# Reading a Troponin C Surface, One Mutation at a Time

A methionine almost at the end of the target chain is the most distinctive residue of this site: its flexible, greasy side chain lies exposed among other methionines, with acidic residues close by. The target is troponin C from the mealybug Planococcus citri, a relative of the calcium-binding protein that helps control muscle contraction. The binder is a nanobody, which meets its target mainly through three loops, CDR1, CDR2 and CDR3. All structures and all changes in binding here are computed by a model that scores predicted interfaces; none is measured.

Target, troponin C: MELLSKDQIRILKRAFETLDTSKKGVISVEDLGSILDTLGQHQNDQTLKELVASVDRNGKGTLTFEELCELGVKFMGEEEEDLDKMRDELREAFRLYDREGDGYITTEVLKEILQELDPNLSYSDLEQIIEEVDADGSGTVDFDEFMEMMMG

Starting nanobody: QVQLVESGGGLVQAGDSLRLACAASGILFVLYNMGWFRQAPGKEREYIARILNLPGLTYYADSVKGRYTISRDNAKNTAYLQMNSLKPEDTANYYCAAARSSEGLMFVEGYDYWGQGTQVTVSS

Backbone model:
């Protein structure tokens, strides 16, 4: 089961390659400990060995990149559920203002949505957001453009 | 030109509280996710917390969960880190960071811009 996004996999790959200095295609229990420490998730040596053993198909007490990704689901799966919730909340906000169901809203309506989502936005912030999203001057924003602006 | 400027660091005693601020310029702050990391001497930079741009979801490293609170004030283009019940092991240089993408924000590689850091020293 792959519950990690492409970006999450790419970032784990960079961390793996940074630690696999000898380029053997594996990292140690100590290396896993270093990754978890940088995530603020310190684990004692026994727990680290148990984590490695849970995915270690090599039987050598080390991790391949694929095995690191399997453990990564435990560290990052909560983030994916929250991102899905975020997408749903943004979709609901968009739907409430797209009353005709046209699949787009005006930039004036976008300002209303943004203020409902974050009442602390200044008028200057709103104008800058509109300029960013409506670069072609159409005066409208479809759902995909709205989602890309908000989520990156 | 993008600038993130941390402030609020200093010397405090164990058990004290401190509030760090990260003032941003040169970005459309409301669209950026903000994070805090720290680096003790001789160690790698450690993830602490992040706050998403909307709807303002917050996440914390286990090492600080329950003691630290991240927040943001979009009107001031500023992110904050409230640090309570400080311990000597919290001594580090604290960095804020900004990212347009909402993914991979537990990792330094997930961020586009970084501040220069502010020192927090907690004496026993």

That methionine is target Met150. Residues are numbered sequentially along each chain, so nanobody numbers may differ from standard antibody schemes. Each round mutates the best design so far, called the parent. Try to guess each result before reading the solution.

## 1. L52S + F107Y

Problem: In the starting nanobody, Leu52 in CDR2 packs on target Met86. Phe107 in CDR3 sits among target Ile11, Leu12, Leu39 and Met76. What happens when both side chains become more polar?

Solution: Predicted binding is essentially unchanged, and the parent stays. Ser52 still touches Met86. Tyr107 loses Leu12 but gains a hydrogen bond to target Glu79, a polar contact that may offset the lost greasy one.

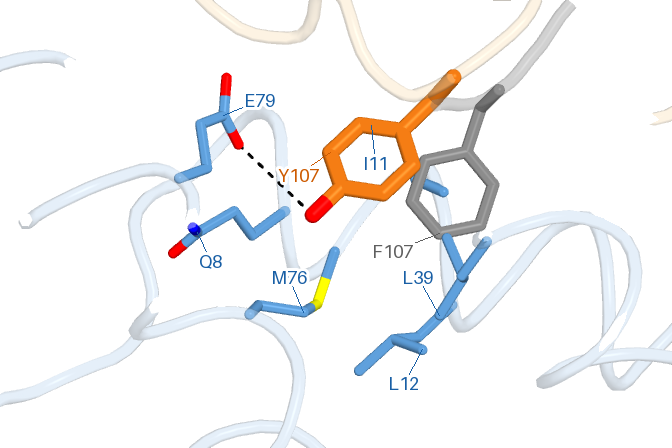
Close-up of F107Y near target Ile11, Leu39, Met76 and Glu79, with the old side chain gray, the new one orange and the target's residues blue. Throughout, dashed lines are the polar contacts of just the one model drawn; a bond that most other predictions lack is treated as absent in the text.

## 2. G104D

Problem: Gly104 in CDR3 has no side chain, and its backbone hydrogen-bonds target Glu79. Can this position carry an acid?

Solution: The mutant ranks worse, so the parent is kept. The model finds no reliable placement for Asp104, so its contacts cannot be read. A likely reason is charge: a negative side chain arrives where the target is already negative.

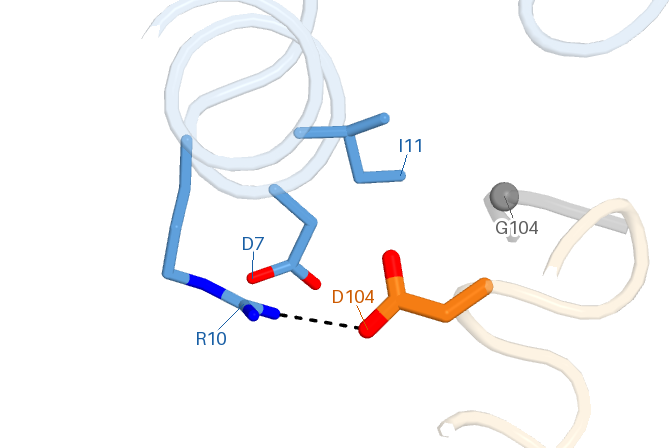
Close-up of G104D with target Asp7, Arg10 and Ile11.

## 3. L31R + S102I + E103F

Problem: Leu31 in CDR1 packs on target Ile129 and Met149. In CDR3, the Ser102 side chain hydrogen-bonds the backbone of Met151, while Glu103 bonds Ser5, pairs with Arg87 and lies uncomfortably close to Asp7. What if these become a charge, a greasy branch and an aromatic ring?

Solution: Together they make a poorer predicted binder, and the parent remains. No new contact is modelled with confidence. Ile102 cannot make the serine's side-chain hydrogen bond, which may contribute, but the three effects cannot be separated.

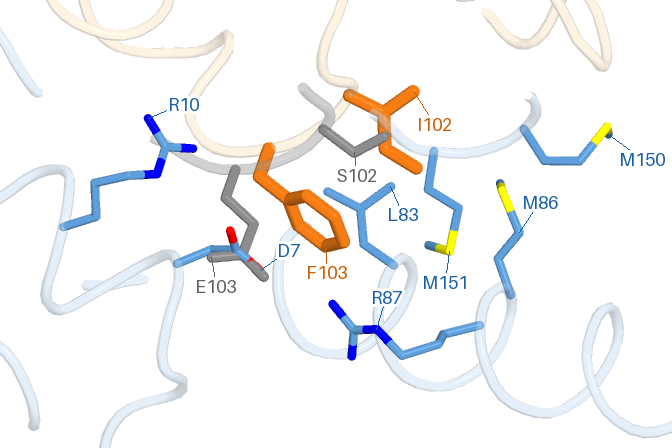
Close-up of S102I and E103F with target Asp7, Met86, Arg87 and Met151.

## 4. Y59E + R100F

Problem: Tyr59 in CDR2 packs on target Asp82. Arg100 in CDR3 forms a salt bridge with Glu132 and hydrogen-bonds the backbone of Met149. Does the interface accept an acid at the first position and a ring at the second?

Solution: The modelled interaction gets weaker, and the pair is dropped. Neither new side chain has a dependable pose. Charge offers one plausible reading: Glu59 adds a negative group near Asp82, while Phe100 gives up a positive one that faced Glu132.

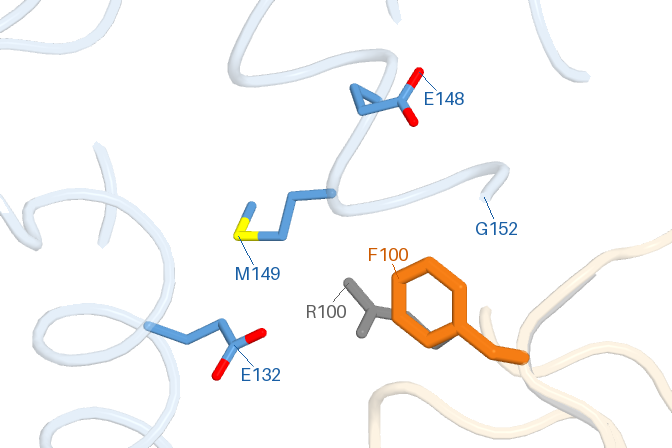
Close-up of R100F, laid onto the earlier design's pose, with target Glu132, Glu148 and Met149.

## 5. R50G + L54V

Problem: Arg50 in CDR2 makes a salt bridge with target Glu79, and its neighbor Leu54 packs on Asp118 and Met150. How much is lost if the first side chain is removed and the second trimmed?

Solution: Almost nothing, by the model's account: predicted binding is unchanged, and the parent stays. Gly50 makes no steady contact. Val54 keeps Met150 and adds Leu121, while Val30 loses Leu121. The salt bridge may matter little here, or Val54 may compensate; the pair does not say which.

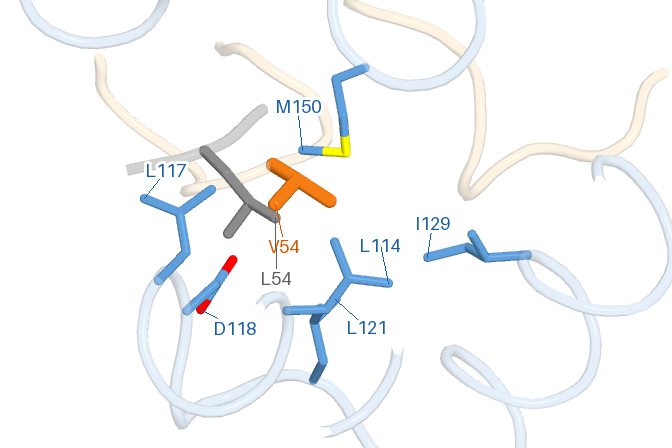
Close-up of L54V with target Asp118, Leu121 and Met150.

## 6. S102R

Problem: Ser102 returns, now mutated alone. It packs on target Met151 and hydrogen-bonds that residue's backbone. Would a long, positive side chain do as well?

Solution: No: S102R is predicted to destabilize the complex, and the parent holds. Where Arg102 goes is uncertain. Size is the simplest inference, since arginine is far bulkier than the serine that fits against Met151.

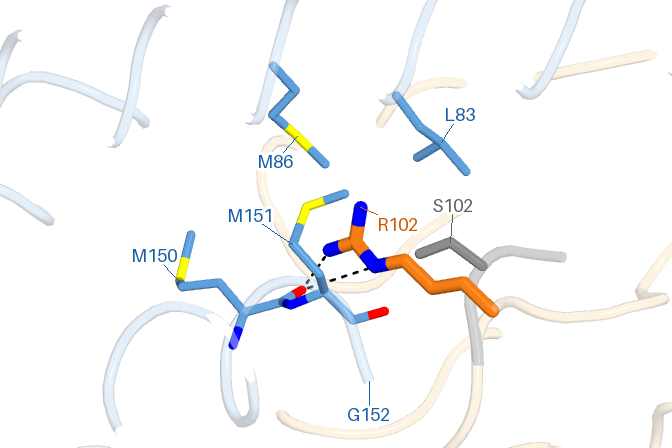
Close-up of S102R with target Met86, Met150 and Met151.

## 7. V30F + L54I

Problem: Val30 in CDR1 packs on target Leu121 and Ile129, and Leu54 on Asp118 and Met150. What does a large ring at 30 do, alongside a reshaped aliphatic at 54?

Solution: Predicted binding is improved, and this double mutant becomes the parent. Phe30 now reaches Leu114, Asp118, Leu121, Ile129 and Met150; Ile54 touches Met86, Leu90 and Met150. The broader greasy contact is a reasonable explanation, though credit cannot be divided between the two.

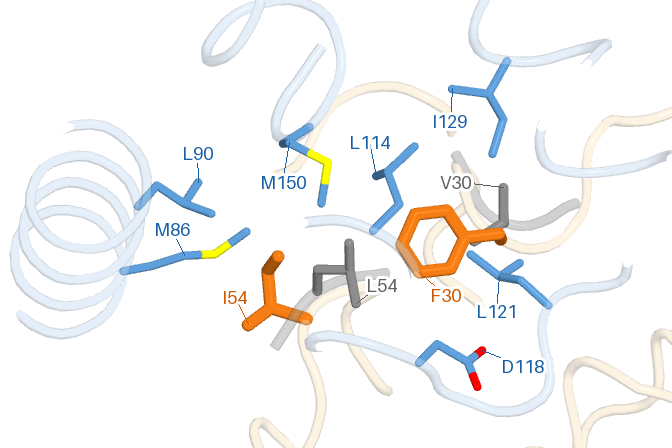
Close-up of V30F and L54I with target Leu114, Leu121, Ile129 and Met150.

## 8. N53Y + M106S + F107Y

Problem: In the new parent, the Asn53 side chain hydrogen-bonds the backbone of target Met150. Met106 packs on Leu39, and Phe107 fills the pocket of Ile11, Leu12, Leu39 and Met76. Can all three change at once?

Solution: The triple mutant ranks far worse, and the parent survives. None of the new side chains is placed with confidence. Ser106 offers much less greasy surface than methionine, which may be part of the cost, but no single mutation can be blamed.

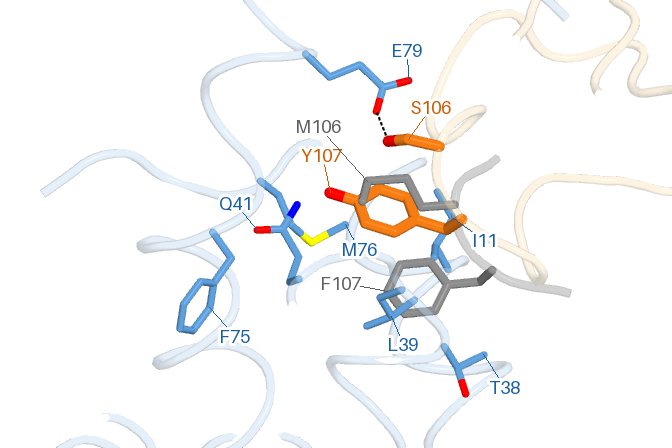
Close-up of M106S and F107Y with target Ile11, Leu39, Phe75 and Met76.

## 9. N53I + S101T

Problem: Asn53 still bonds the backbone of target Met150 through its side chain. Ser101 in CDR3 only grazes Met151 and Gly152. What follows when the first turns greasy and the second gains a methyl group?

Solution: A large drop follows in the predicted ranking, so the parent is retained. The model gives no trustworthy position for either residue. Isoleucine has no polar side-chain group to replace asparagine's hydrogen bond, a likely but unisolated cause.

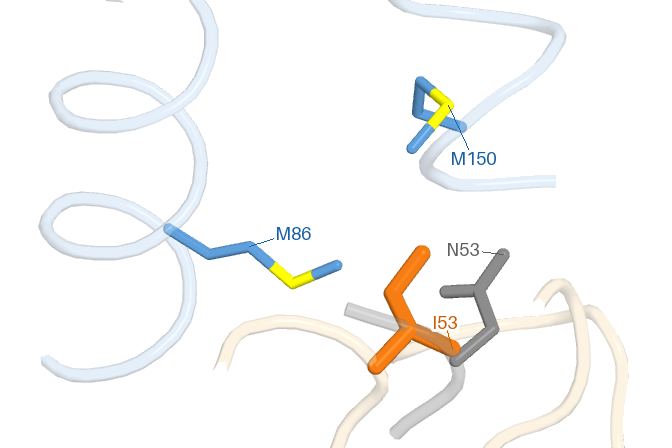
Close-up of N53I with target Met86 and Met150.

## 10. E103G

Problem: Glu103 has mixed company on the target: a hydrogen bond to Ser5, a salt bridge with Arg87 and packing on Leu83, but also the like charges of Asp7 and Glu80. Does removing its side chain help or hurt?

Solution: Neither, visibly. Predicted binding is about the same, and the parent stays. Gly103 merely brushes Asp7 and Glu79, while neighboring Ser101 gains a hydrogen bond to Asp7. Losing good contacts and losing repulsion may roughly cancel.

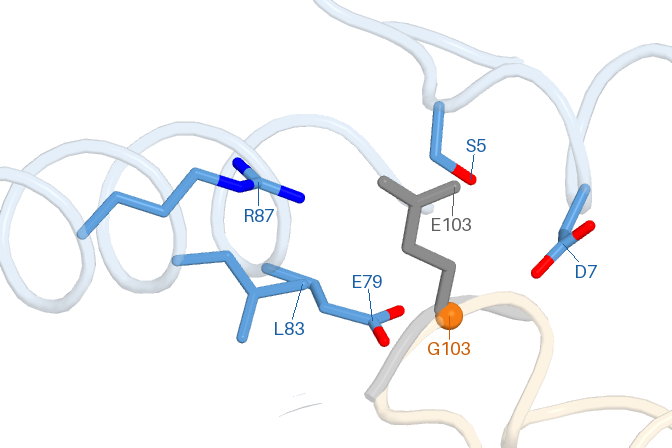
Close-up of E103G with target Ser5, Asp7, Leu83 and Arg87.

## 11. F30Y + S102N

Problem: Phe30 packs across target Leu114, Asp118, Leu121, Ile129 and Met150. Ser102 hydrogen-bonds Met151 through both backbone and side chain. Are the close relatives tyrosine and asparagine acceptable substitutes?

Solution: This pair is a far poorer predicted binder, and the parent is unchanged. The new contacts are not resolved. Tyr30 brings a polar hydroxyl to a mostly greasy patch, which may hurt, but Asn102 could equally be responsible.

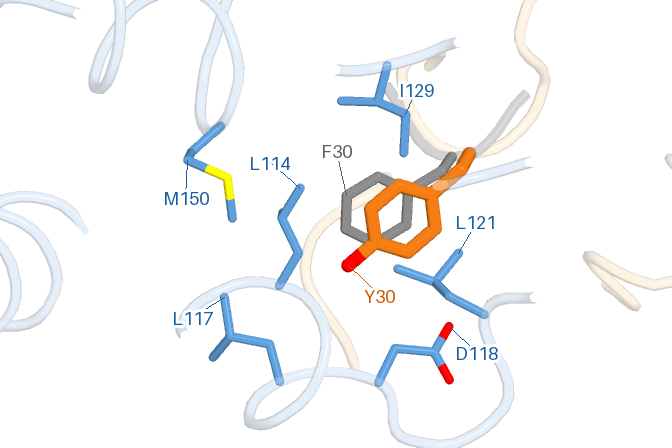
Close-up of F30Y with target Leu114, Leu121, Ile129 and Met150.

## 12. L52F

Problem: In this parent, Leu52 only skims target Leu83 and Met86. What does an aromatic ring do in its place?

Solution: The modelled interaction gets stronger, and L52F joins the parent. Phe52 packs on Asp82, Leu83 and Met86. Arg50 gains a salt bridge with Asp82, and Leu57 reaches Asp82 and Lys85, although Tyr59 loses its Asp82 contacts. The larger side chain probably helps by covering more surface.

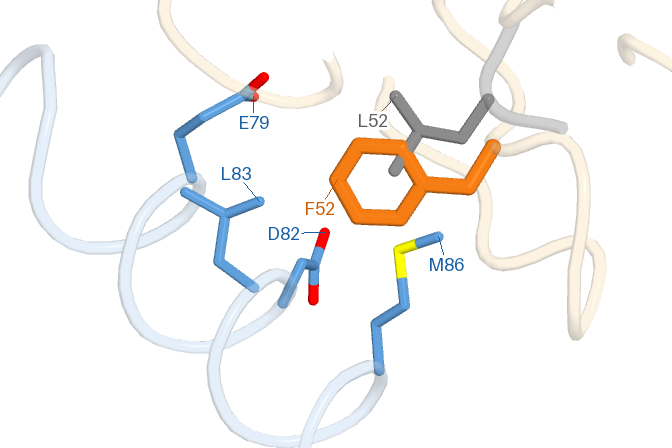
Close-up of L52F with target Asp82, Leu83 and Met86.

## 13. L28D + F52V + Y59L

Problem: Leu28 in CDR1 packs on target Asp125, Gln128 and Ile129. Phe52 covers Asp82, Leu83 and Met86, and Tyr59 rests on Glu78. What if the three become an acid, a small aliphatic and a leucine?

Solution: The triple mutant ranks better and becomes the parent. On paper that is surprising: Asp28 sits near the like charge of Glu132, and Val52 keeps only Met86. Leu59 touches both Glu78 and Glu79, Arg50 adds packing on Asp82, and Ser63 gains a backbone hydrogen bond with Gly40. These contacts do not show which mutation helps.

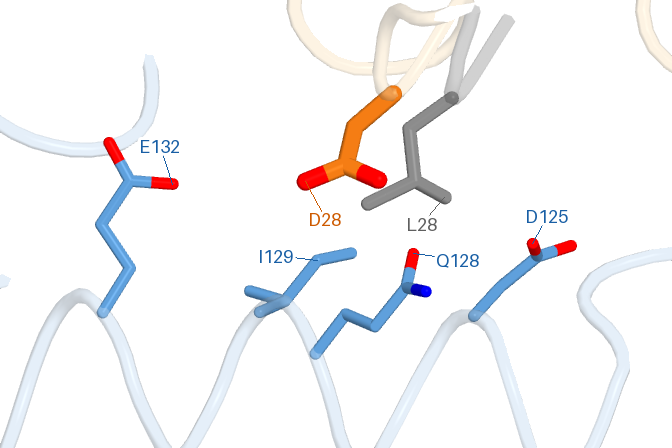
Close-up of L28D with target Asp125, Gln128, Ile129 and Glu132.

## 14. D28Y + L57V + T58P

Problem: Asp28 lies close to target Glu132, Leu57 packs on Asp82 and Lys85, and Thr58 grazes Asp82. Would a ring at 28, a shorter side chain at 57 and a proline at 58 suit the site better?

Solution: The combination ranks worse, and the parent is kept. Tyr28 packs only on Gln128, Val57 loses Lys85, and Pro58 still just grazes Asp82. Tyr47 also moves its backbone hydrogen bond from Thr38 to Gly40. The shorter Val57 may cost some contact, but the mutations are not separated.

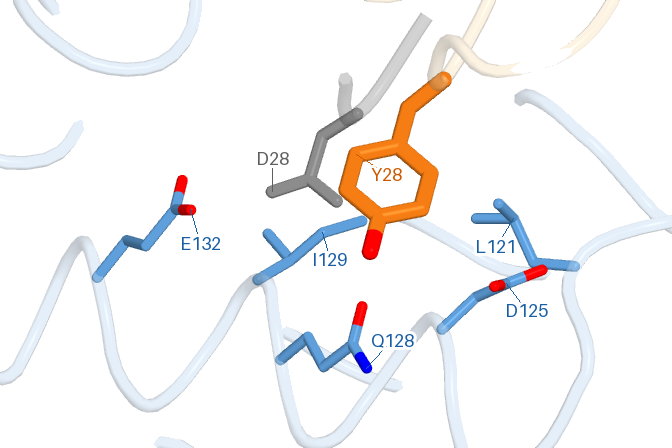
Close-up of D28Y with target Asp125, Gln128 and Glu132.

## 15. S101V + E103V + F107T

Problem: Ser101 skims target Asp7, Met151 and Gly152. Glu103 bonds Ser5 and packs on Leu83 beside the like charge of Asp7, while Phe107 occupies its greasy pocket. Can three branched, mid-sized side chains take over?

Solution: They are predicted to destabilize the complex badly, so the parent stands. Their placements are too uncertain to describe. Thr107 is much smaller than phenylalanine and may leave the pocket underfilled, though the other two could share the blame.

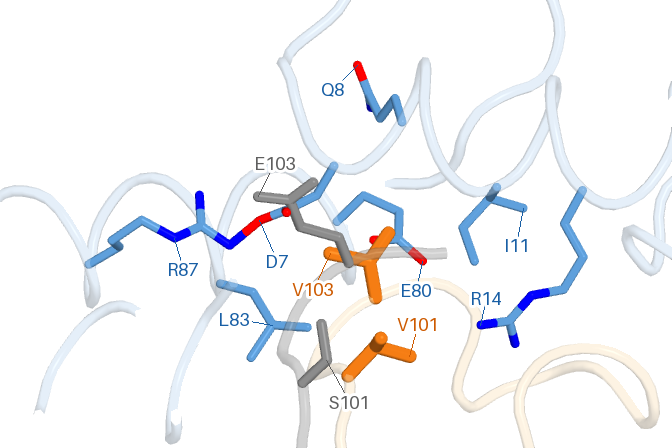
Close-up of S101V and E103V with target Asp7, Ile11, Leu83 and Arg87.

## 16. F107Y

Problem: Round 1 paired this mutation with another; here it stands alone, in a changed parent. Phe107 packs on target Ile11, Leu12, Leu39 and Met76. Does one added hydroxyl matter?

Solution: This time it matters greatly: F107Y ranks far worse, and the parent remains. Tyr107 keeps only Ile11, without the Glu79 hydrogen bond seen in round 1. The hydroxyl probably suits this greasy pocket poorly unless a polar partner is found.

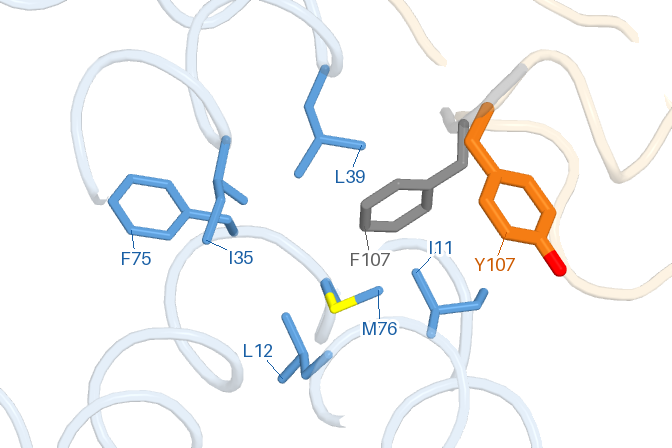
Close-up of F107Y with target Ile11, Leu12, Leu39 and Met76.

## 17. V52F + E103G

Problem: Two familiar mutations meet. Val52 packs on target Met86, and Glu103 has its mixed contacts with Ser5, Asp7 and Leu83. What happens when the ring returns at 52 and the acid leaves 103?

Solution: Predicted binding is strongly reduced, and the parent holds. Yet Phe52 regains Asp82, Leu83 and Met86, and Gly103 grazes Asp7, Ile11, Glu79 and Leu83. Ser102 loses Met86 and Ala75 loses Asn120, but these contacts hardly explain so large a drop.

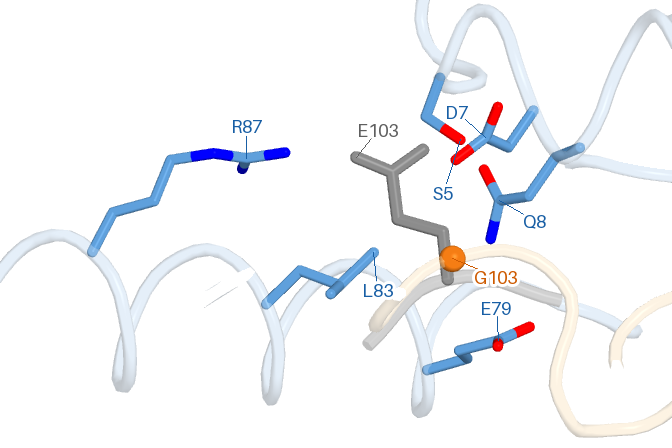
Close-up of E103G with target Ser5, Asp7, Glu79 and Leu83.

## 18. D28I + E103G

Problem: Asp28 sits near target Glu132, and Glu103 near Asp7. What if both acids go, one for a greasy side chain and one for none?

Solution: The pair is a better predicted binder and becomes the parent. Ile28 packs on Asp125, Gln128 and Ile129; Gly103 only brushes its neighbors. Tyr47 again bonds Gly40 instead of Thr38, as in round 14, so that shift alone need not be harmful. Removing negative charge from an acidic surface is a plausible reason for the gain, though the two contributions remain joined.

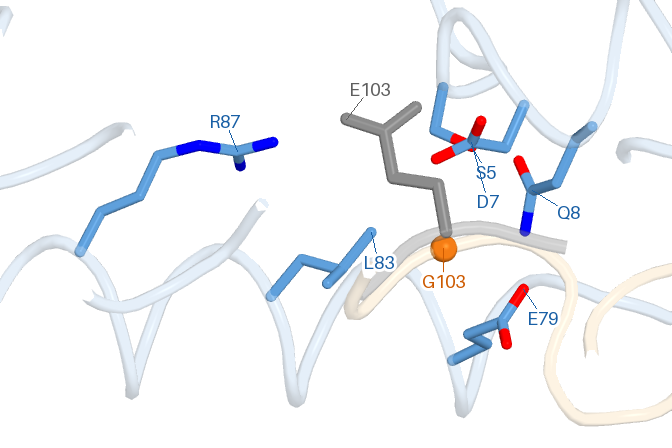
Close-up of E103G with target Ser5, Asp7, Glu79 and Leu83.

## The final design

The round 18 design is the best overall, and it ranks far better than the start. It carries L28I, V30F, L52V, L54I, Y59L and E103G.

Final nanobody: QVQLVESGGGLVQAGDSLRLACAASGIIFFLYNMGWFRQAPGKEREYIARIVNIPGLTLYADSVKGRYTISRDNAKNTAYLQMNSLKPEDTANYYCAAARSSGGLMFVEGYDYWGQGTQVTVSS

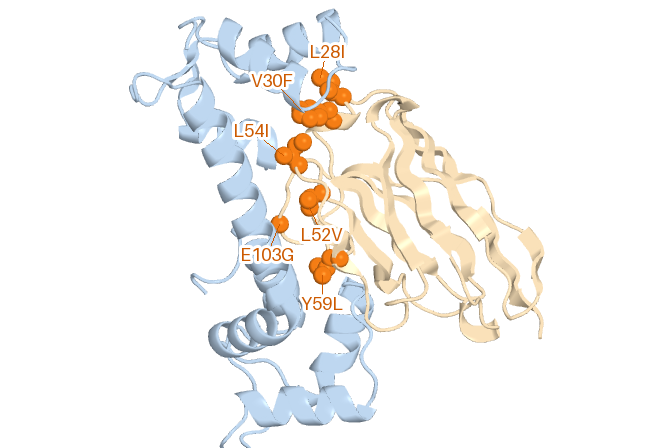
The whole final complex, with the target pale blue, the binder pale orange and the side chains that differ from the start shown as orange spheres.

## What this target wants from a binder

The predictions favor greasy side chains against the target's greasy patches. At binder position 107, phenylalanine fills the pocket of Ile11, Leu12, Leu39 and Met76; tyrosine is neutral in one pairing but costly alone in a later parent. At position 30, phenylalanine arrives in an improving pair, beside isoleucine at 54, and reaches Leu114, Leu121 and Met150. Position 28 accepts isoleucine, though aspartate also appears in an improving combination. Position 52 depends on context: phenylalanine helps alone in one parent, valine arrives with a later gain, and restoring phenylalanine accompanies a large loss.

Near the target's end, small and polar works best. Serine at 102 suits Met151, and arginine there is harmful on its own. Asparagine at 53 bonds the backbone of Met150, and both combinations that replace it fare far worse. Glycine at 104 leaves its backbone free to meet Glu79, where aspartate is disfavored.

Charge needs care. Arginine at 50 can pair with Asp82 in the final model, yet losing it was tolerated early on, together with a change at 54. Arginine at 100 is best kept, though its replacement was tested only alongside another mutation. Glutamate at 103 is dispensable: glycine is neutral alone and part of the last gain. What the predictions advise against is new negative charge near Glu79, bulk at 102, and polar groups in the greasy pocket without a partner.